# Side-chain requirements of a nanobody interface on an Arthrobacter Hpt domain

The surface covered by the binder is a largely helical patch of leucines and a phenylalanine, bordered by charged residues. It belongs to an Hpt domain-containing protein from an unclassified Arthrobacter, and the binder is a nanobody (VHH) of 116 residues.

Target sequence: MMHRGGQPRLIALGTLLDLSEQMGARTCRQYIGNYLSMWDGRFTRLVQAVEHQDFDAAMDVVLSIKISSHMAGAERLSALASQAQDLVAAYDLAGLRNMVQTIDRCGTETMSFLSASLDVEVSR

Starting binder: EVKLVESGGGLVQPGGSLRLSCAASGSTSSILTMGWYRQTPGKQRDLVADIYGGGSIDYGDSVKGRFTISRDNTKNTVYLQMNSLKPEDTAVYYCYGFGRGILFYWGQGTQVTVSS

Computed backbone of the complex, before any changes:
């Protein structure tokens, strides 16, 4: 889903607005906080799956990243995970290794923005 | 607390231009993004444009190329230059801010009407 104007937005603030209106601000912050807290684990699982050429594990974590990112409004990361999904389905190991680096950069930028959006300390 | 005050709406003929302003006051250091939504009665609000603290800008597809958002950091003010206006741009335009705590702040809205 990257046809118009290049890559998707990093964060679709409209998604966050809808979440906040639907579940309340406190619950929305908890959801985003949980999303943030799971990122290191998800990315580590992706790296390990690709390193071990475990395409079943890679598919599981790529879908986890794609769906959870979409629900949190992280549209660029979700779109990259969708591209990674296609690479996993094609058993394209070289493409996956390149995509992992792109996902790392986008994920770092995404989590930095979401951390700043929460009323919590970003770094320790 | 953050307060947003819009100005610049009005009636204009198709093809015309308007410039909207939104001044933020109060706890403005908590604002991460400012921008504009618009809403026609009975429809969902529609993103017009927003500008992030780092300078990144997003536009809604229907206004890209015709509208320009800009910011004056010394005045905590964002501007929306609207050119080549069309009847479908008729709406109430709301300034919004997004800030720490996943909080959204809204102005009162300013009517823009594009009609011959």
């Amino acid at each position: 889903m990257m046809h118009r104007g290049g890559q998707p937005r990093l964060i679709a603030l409209g998604t966050l607005l809808d979440l906040s209106e639907q579940m309340g601000a406190r619950t929305c912050r908890q959801y985003i906080g949980n999303y943030l807290s799971m990122w290191d684990g998800r990315f580590t699982r992706l790296v390990q799956a690709v390193e071990h050429q475990d395409f079943d594990a890679a598919m599981d974590v790529v879908l986890s990243i794609k769906i959870s990112s979409h629900m949190a409004g992280a549209e660029r990361l979700s779109a990259l995970a969708s591209q990674a999904q296609d690479l996993v389905a094609a058993y394209d190991l070289a493409g996956l290794r390149n995509m992992v680096q792109t996902i790392d950069r986008c994920g770092t930028e995404t989590m930095s923005f979401l951390s700043a959006s929460l009323d919590v300390e970003v770094s320790r | 607390e953050v307060k947003l005050v819009e100005s610049g709406g009005g009636l204009v003929q198709p093809g015309g231009s308007l410039r909207l302003s939104c001044a933020a006051s109060g706890s403005t250091s908590s604002i991460l993004t400012m921008g504009w939504y618009r809403q026609t009665p009975g429809k969902q609000r529609d993103l017009v444009a927003d500008i992030y603290g780092g300078g990144s800008i997003d536009y809604g597809d229907s206004v890209k190329g015709r509208f320009t958002i800009s910011r004056d950091n010394t005045k905590n003010t964002v501007y929306l230059q609207m050119n080549s206006l069309k009847p479908e741009d008729t709406a109430v335009y709301y300034c919004y801010g997004f800030g720490r705590g996943i909080l959204f702040y809204w102005g009162q809205g300013t009517q823009v009407t594009v009609s011959s």

All structures and outcomes here are computed, not measured in an assay. Numbering runs sequentially along each chain, without an antibody scheme. Each round mutates the parent sequence, meaning the best binder so far, and mutated positions always belong to the binder.

## 1. Positions 52, 58, 100 and 103

Tyr52 to Arg, Asp58 to Asn, Arg100 to Asn and Leu103 to Val are predicted to make binding worse. In CDR2, Arg52 keeps a hydrogen bond to the target's Ile11 backbone but leaves Leu13, while Asn58 gives up a salt bridge to Arg9. Losing the ring against a hydrophobic surface may be the cost.

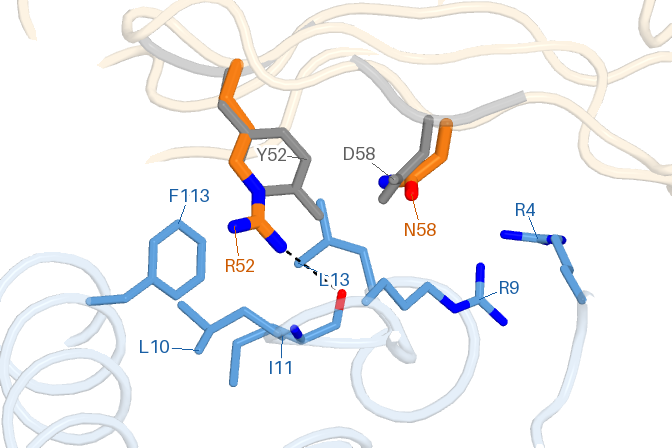
Tyr52 to Arg and Asp58 to Asn near target Arg9, Ile11, Leu13 and Phe113, with old side chains gray, new ones orange and target residues blue. Dashes in these pictures mark polar contacts in a single prediction; the text counts only contacts that most of the models share.

## 2. Positions 52 and 99

With Tyr52 to Phe and Gly99 to Ala, the binder is computed to outperform the parent sequence, and both mutations are retained. Phe52 still rests on the target's Leu13 and Phe113 without the hydrogen bond to Ile11, suggesting that the hydroxyl is dispensable. Ala99, like glycine, only grazes target Ser117. The contacts do not explain the gain.

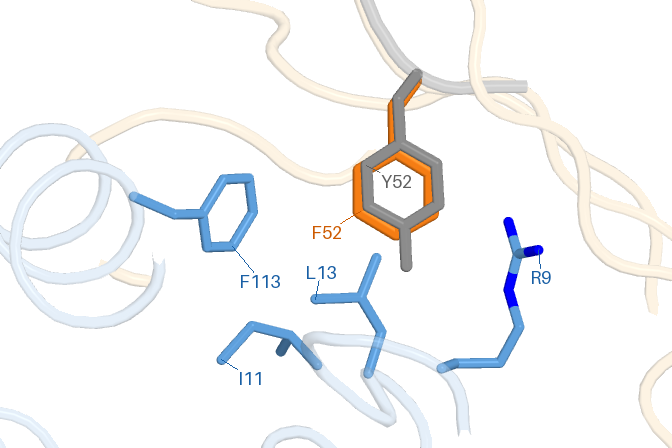
Tyr52 to Phe beside target Ile11, Leu13 and Phe113.

## 3. Positions 52, 57, 101 and 104

Phe52 to Trp, Ile57 to Val, Gly101 to Arg and Phe104 to Met are predicted to reduce affinity sharply. No reliable complex emerges, so the cause is uncertain. The set alters both the ring on the target's Leu13 and Phe113 and the ring on its Leu16 and Leu17.

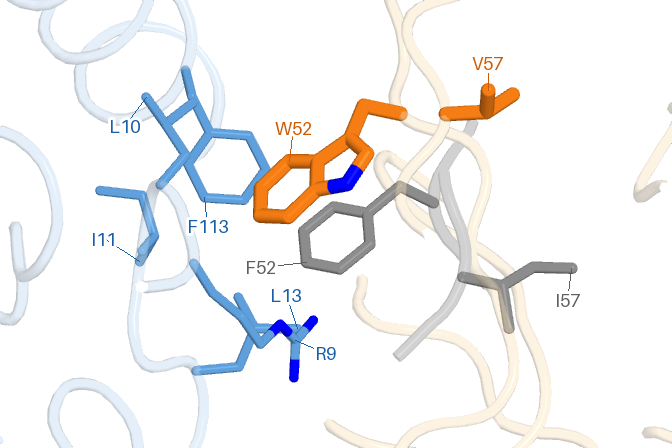
Phe52 to Trp and Ile57 to Val near target Arg9, Leu13 and Phe113.

## 4. Positions 54, 58, 96 and 100

The variant with Gly54 to Asp, Asp58 to Asn, Tyr96 to Leu and Arg100 to Lys is expected to bind more tightly and becomes the parent sequence. Lys100 settles against the target's Asp119, which arginine only brushed, and Phe52 gains contact with Ile11. These may outweigh the lost salt bridge to target Arg9 and the placement of Asp54 near the like-charged Glu109.

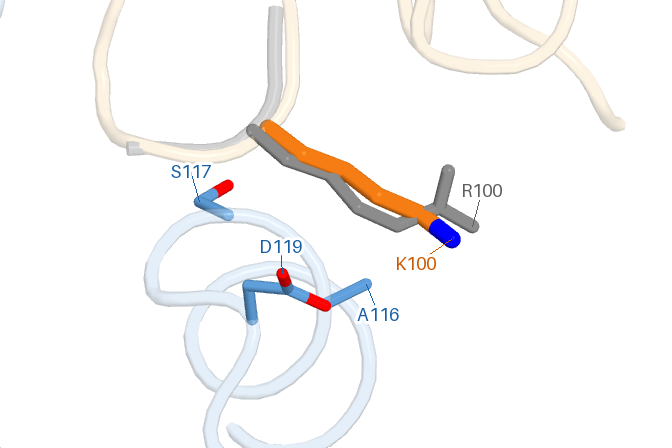
Arg100 to Lys beside target Ala116, Ser117 and Asp119.

## 5. Positions 32, 52, 98 and 100

According to the prediction, Leu32 to Met, Phe52 to Glu, Phe98 to Leu and Lys100 to His make binding far worse. Glu52 forms a salt bridge with the target's Arg9 but abandons Ile11, Leu13 and Phe113. In CDR3, Leu98 loses target Leu16 and Ser117, and His100 loses Asp119. New charge pairing and wider contact from Met32 apparently cannot replace two rings.

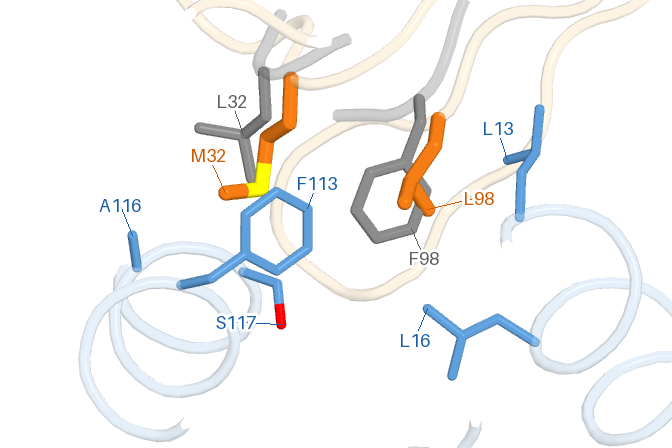
Phe98 to Leu and Leu32 to Met against target Leu13, Leu16, Phe113 and Ser117.

## 6. Positions 33, 56 and 104

The binder bearing Thr33 to Ala, Ser56 to Ala and Phe104 to Trp is modelled to engage the target more tightly, and all three are carried forward. Phe104 covered the target's Leu16 and Leu17; the larger indole also reaches Leu13 and hydrogen-bonds to Ser20, plausibly contributing to the gain. Ala33 keeps contact with target Leu13, and Ala56 has no lasting partner.

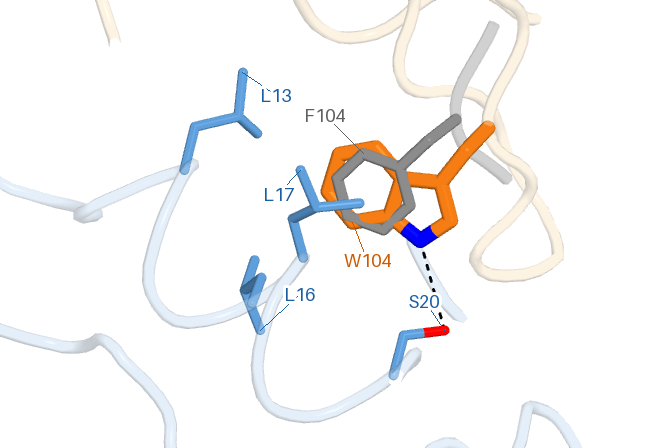
Phe104 to Trp against target Leu13, Leu16, Leu17 and Ser20.

## 7. Positions 52, 58, 102 and 104

Phe52 to Val, Asn58 to Glu, Ile102 to Arg and Trp104 to Ile make predicted binding much worse. The complex cannot be placed with confidence. Two rings disappear, and a positive charge replaces the isoleucine that lay among the target's Cys28, Arg29, Ile32 and Leu118; any of these could be responsible.

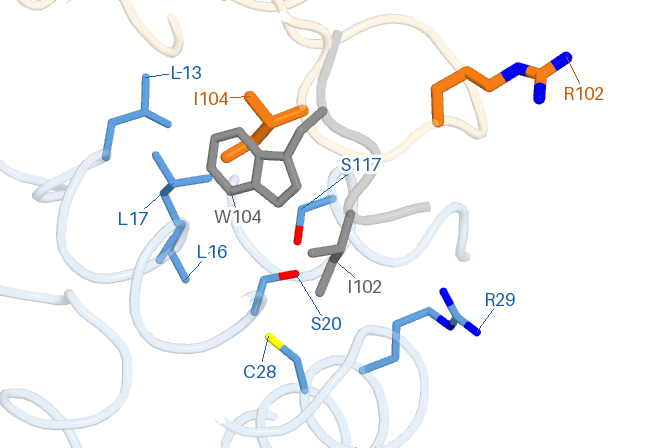
Ile102 to Arg and Trp104 to Ile, overlaid on the parent pose near target Leu17, Cys28 and Arg29.

## 8. Positions 50, 52 and 100

The combination of Asp50 to Ala, Phe52 to Ile and Lys100 to Leu is computed to underperform the parent sequence severely. Ile52 holds the target's Ile11 and Phe113 but misses Leu13, from which Ala50 also withdraws. Leu100 trades target Asp119 for Ala116. Hydrophobicity seems insufficient without the shape to cover Leu13.

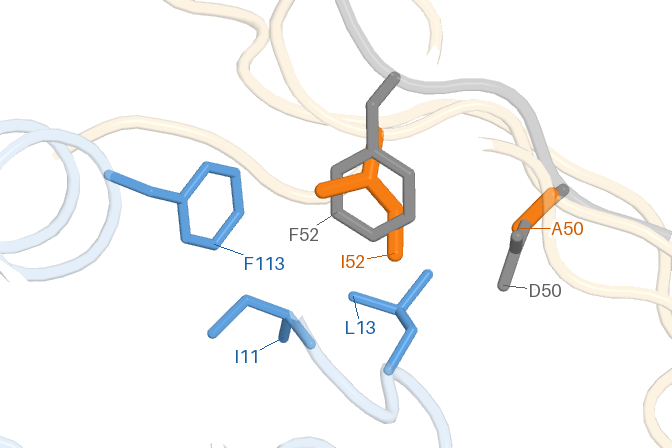
Phe52 to Ile and Asp50 to Ala beside target Ile11, Leu13 and Phe113.

## 9. Positions 32 and 54

Leu32 to Thr with Asp54 to Tyr is predicted to lower affinity. In CDR1, Leu32 lay against the target's Phe113, Ala116 and Ser117, which the shorter threonine scarcely reaches. That loss may outweigh Tyr54 removing the like charge near target Glu109 and meeting Leu10 and Phe113.

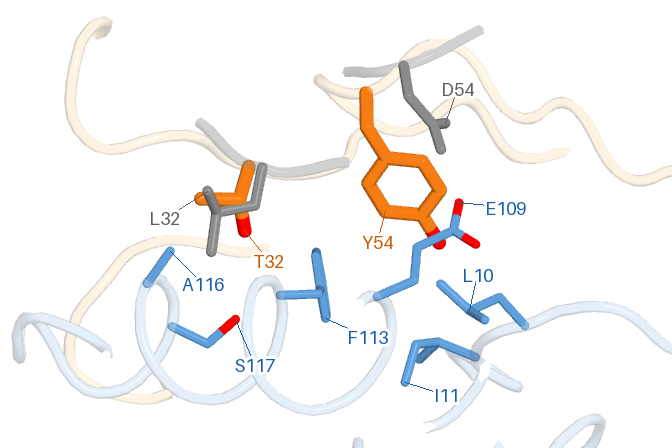
Leu32 to Thr and Asp54 to Tyr near target Leu10, Glu109, Phe113 and Ser117.

## 10. Positions 58 and 104

The variant with Asn58 to Tyr and Trp104 to Ser is expected to bind less tightly. Of tryptophan's four target partners, the small serine keeps only Leu17, and the binder's Arg45 loses its salt bridge to target Glu21. A new hydrogen bond from Tyr58 to target Arg76 apparently does not compensate.

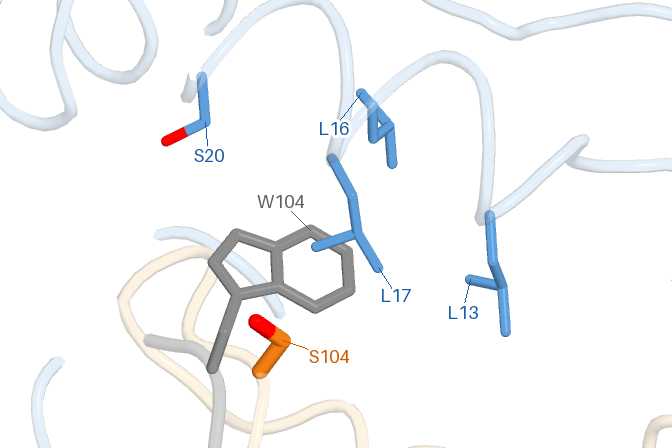
Trp104 to Ser beside target Leu13, Leu16, Leu17 and Ser20.

## 11. Positions 96 and 104

According to the prediction, Leu96 to Tyr with Trp104 to Phe leaves binding about the same, and the parent sequence stays. Phe104 keeps the target's Leu16 and Leu17 but loses Leu13 and Ser20, while Tyr96 now reaches Leu13. One ring may make up for the other, and the Ser20 hydrogen bond appears optional.

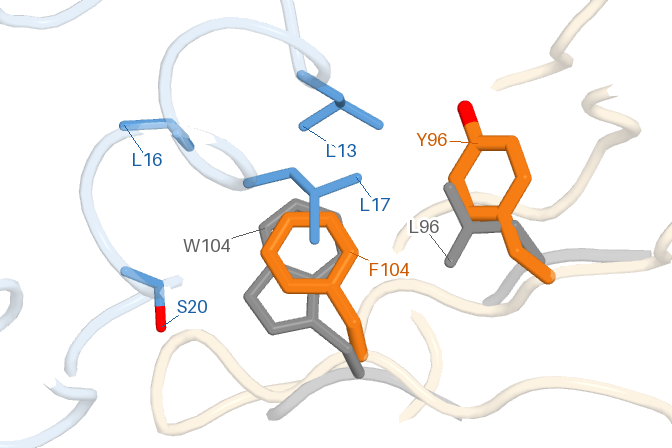
Trp104 to Phe and Leu96 to Tyr against target Leu13, Leu16, Leu17 and Ser20.

## 12. Positions 32, 52, 96 and 104

The binder bearing Leu32 to Tyr, Phe52 to Trp, Leu96 to Ser and Trp104 to Ile is modelled to engage the target far less tightly. It adopts a different pose, with Tyr32 on the target's Leu63 and Ile67, and Trp52 on Tyr31, Ser64, Ile67 and Ser68. The altered side chains presumably no longer suit the original patch.

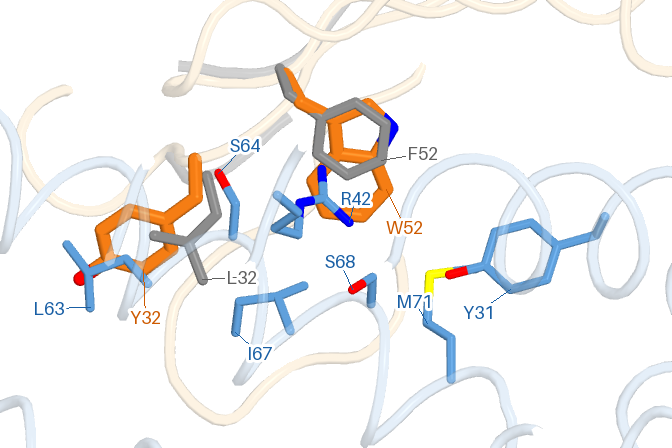
Phe52 to Trp and Leu32 to Tyr near target Tyr31, Leu63 and Ile67, with the old binder overlaid on the new pose.

## 13. Positions 101 and 102

Gly101 to Ile and Ile102 to Leu make predicted binding worse. The backbone hydrogen bonds to the target's Arg29 and Ser117 survive, but Leu102 no longer packs against Ile32 or Ser117, and binder Trp104 loses its bond to target Ser20. This stretch of CDR3 seems sensitive to side-chain shape.

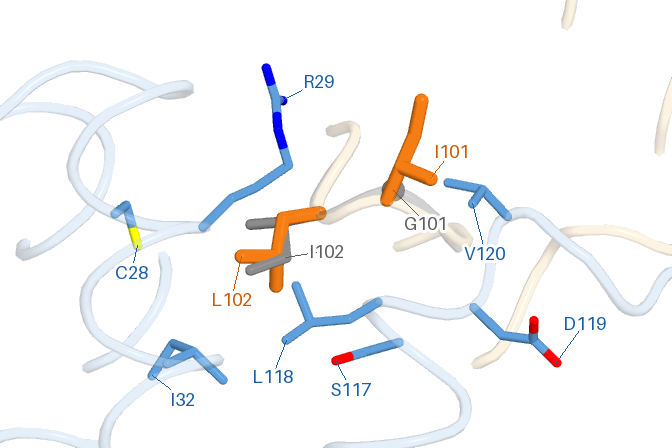
Ile102 to Leu and Gly101 to Ile near target Arg29, Ile32, Ser117 and Leu118.

## 14. Positions 52 and 104

Phe52 to Arg with Trp104 to Tyr is computed to fall far short of the parent sequence. Arg52 gains a salt bridge to the target's Glu109 but leaves Ile11 and Leu13. Tyr104 covers target Leu16 and Leu17, hydrogen-bonding to the backbone instead of Ser20. Again, added polar contacts seem a poor exchange for packing on Leu13.

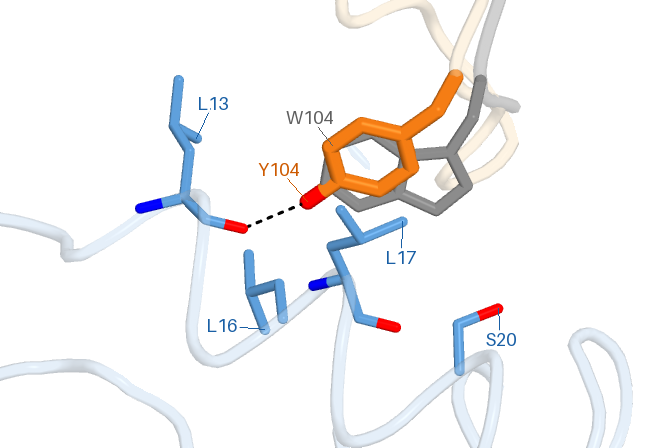
Trp104 to Tyr beside target Leu13, Leu16, Leu17 and Ser20.

## 15. Positions 98 and 102

Phe98 to Leu and Ile102 to Arg are predicted to cut affinity steeply. No dependable pose is found. Leucine covered less than phenylalanine in round 5, and arginine would bring positive charge beside the target's Arg29 and nonpolar Leu118, so either may contribute.

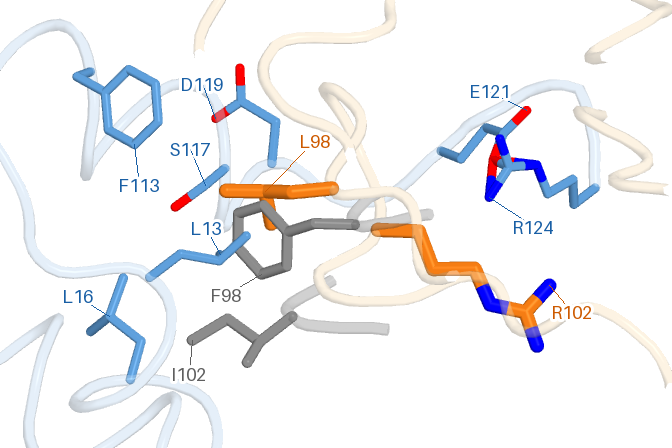
Phe98 to Leu and Ile102 to Arg near target Leu13, Leu16, Phe113 and Ser117.

## 16. Positions 50 and 98

The variant with Asp50 to Phe and Phe98 to Trp is expected to bind much less tightly. Its placement is unresolved. Both parent residues already touch the target's Leu13, so enlarging them together may overcrowd the centre of the interface.

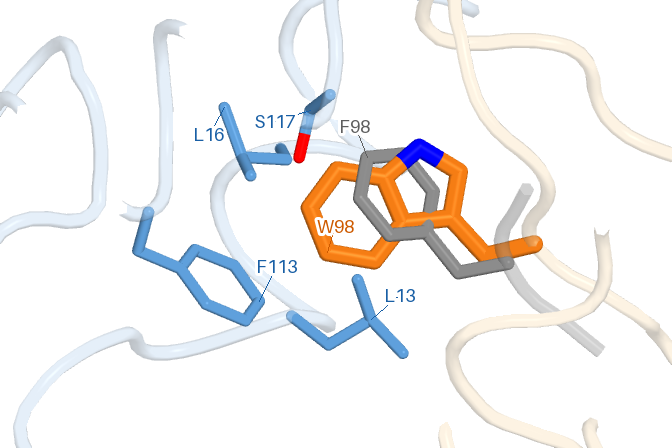
Phe98 to Trp near target Leu13, Leu16, Phe113 and Ser117.

## 17. Positions 32 and 54

According to the prediction, Leu32 to Tyr with Asp54 to Asn binds worse. Tyr32 keeps all of leucine's target partners and adds a hydrogen bond to the Ala116 backbone, while Asn54 removes the like charge near target Glu109. Both changes look favorable, and the contacts leave the decline unexplained.

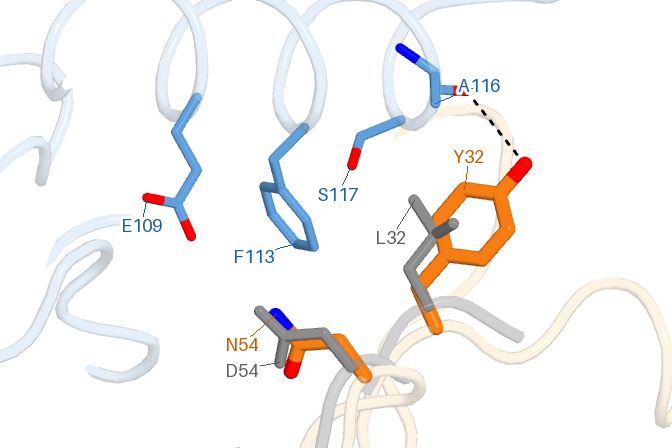
Leu32 to Tyr and Asp54 to Asn near target Glu109, Phe113, Ala116 and Ser117.

## 18. Positions 32 and 33

The binder bearing Leu32 to Phe and Ala33 to Trp is modelled to engage the target far more weakly. No trustworthy arrangement results. Alanine already reaches the target's Leu13, so there may be no room for tryptophan, especially beside a second new ring.

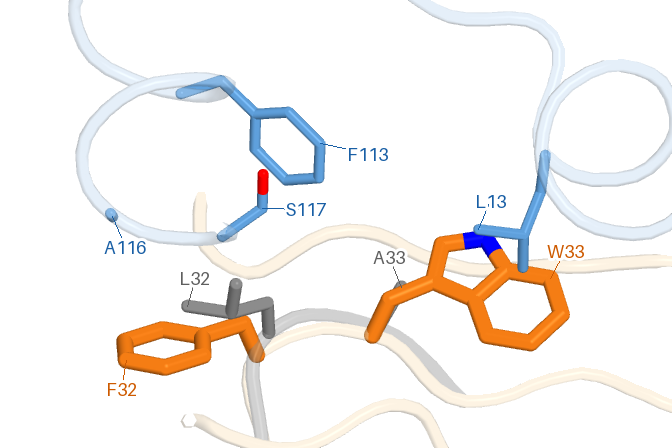
Leu32 to Phe and Ala33 to Trp, overlaid on the parent pose near target Leu13 and Phe113.

## The resulting design and what the target favors

The best design is that of round 6, which also carries the mutations of rounds 2 and 4. It is predicted to bind far better than the starting nanobody, with a confidently modelled interface.

Final binder: EVKLVESGGGLVQPGGSLRLSCAASGSTSSILAMGWYRQTPGKQRDLVADIFGDGAINYGDSVKGRFTISRDNTKNTVYLQMNSLKPEDTAVYYCLGFAKGILWYWGQGTQVTVSS

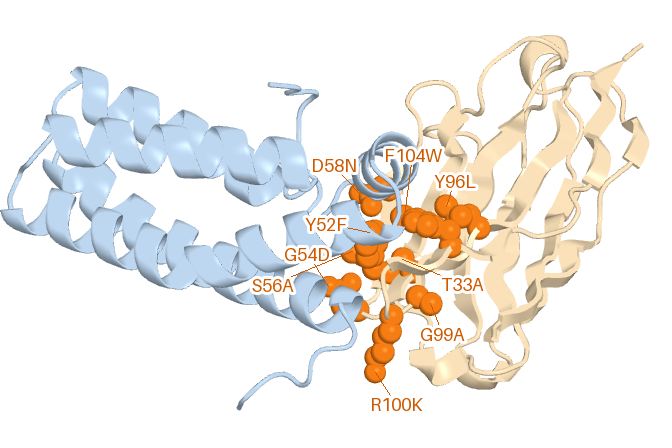
The final complex, with the target pale blue, the binder pale orange and side chains that differ from the start as orange spheres.

Because no mutation is tested alone, positional preferences are inferences. The predictions favor aromatic cover of the target's hydrophobic patch: binder Phe52 on Ile11, Leu13 and Phe113, Phe98 on Leu13, Leu16 and Phe113, and Trp104 on Leu13, Leu16 and Leu17. Phe104 serves comparably when paired with Tyr96.

Around these rings, they favor leucine at binder position 32, a small residue at 33, and Gly101 and Ile102, whose backbones bond to target Ser117. Binder Lys100 meets target Asp119, while in the framework Tyr37 and Trp106 cover target Leu17 and Arg45 pairs with Glu21.

The predictions disfavor charged or aliphatic residues at binder position 52, leucine at 98, arginine at 102, loss of the ring at 104, and extra bulk at 33, 50, 52 or 98. Above all, they favor keeping the target's Leu13 well packed over gaining salt bridges or hydrogen bonds at the rim.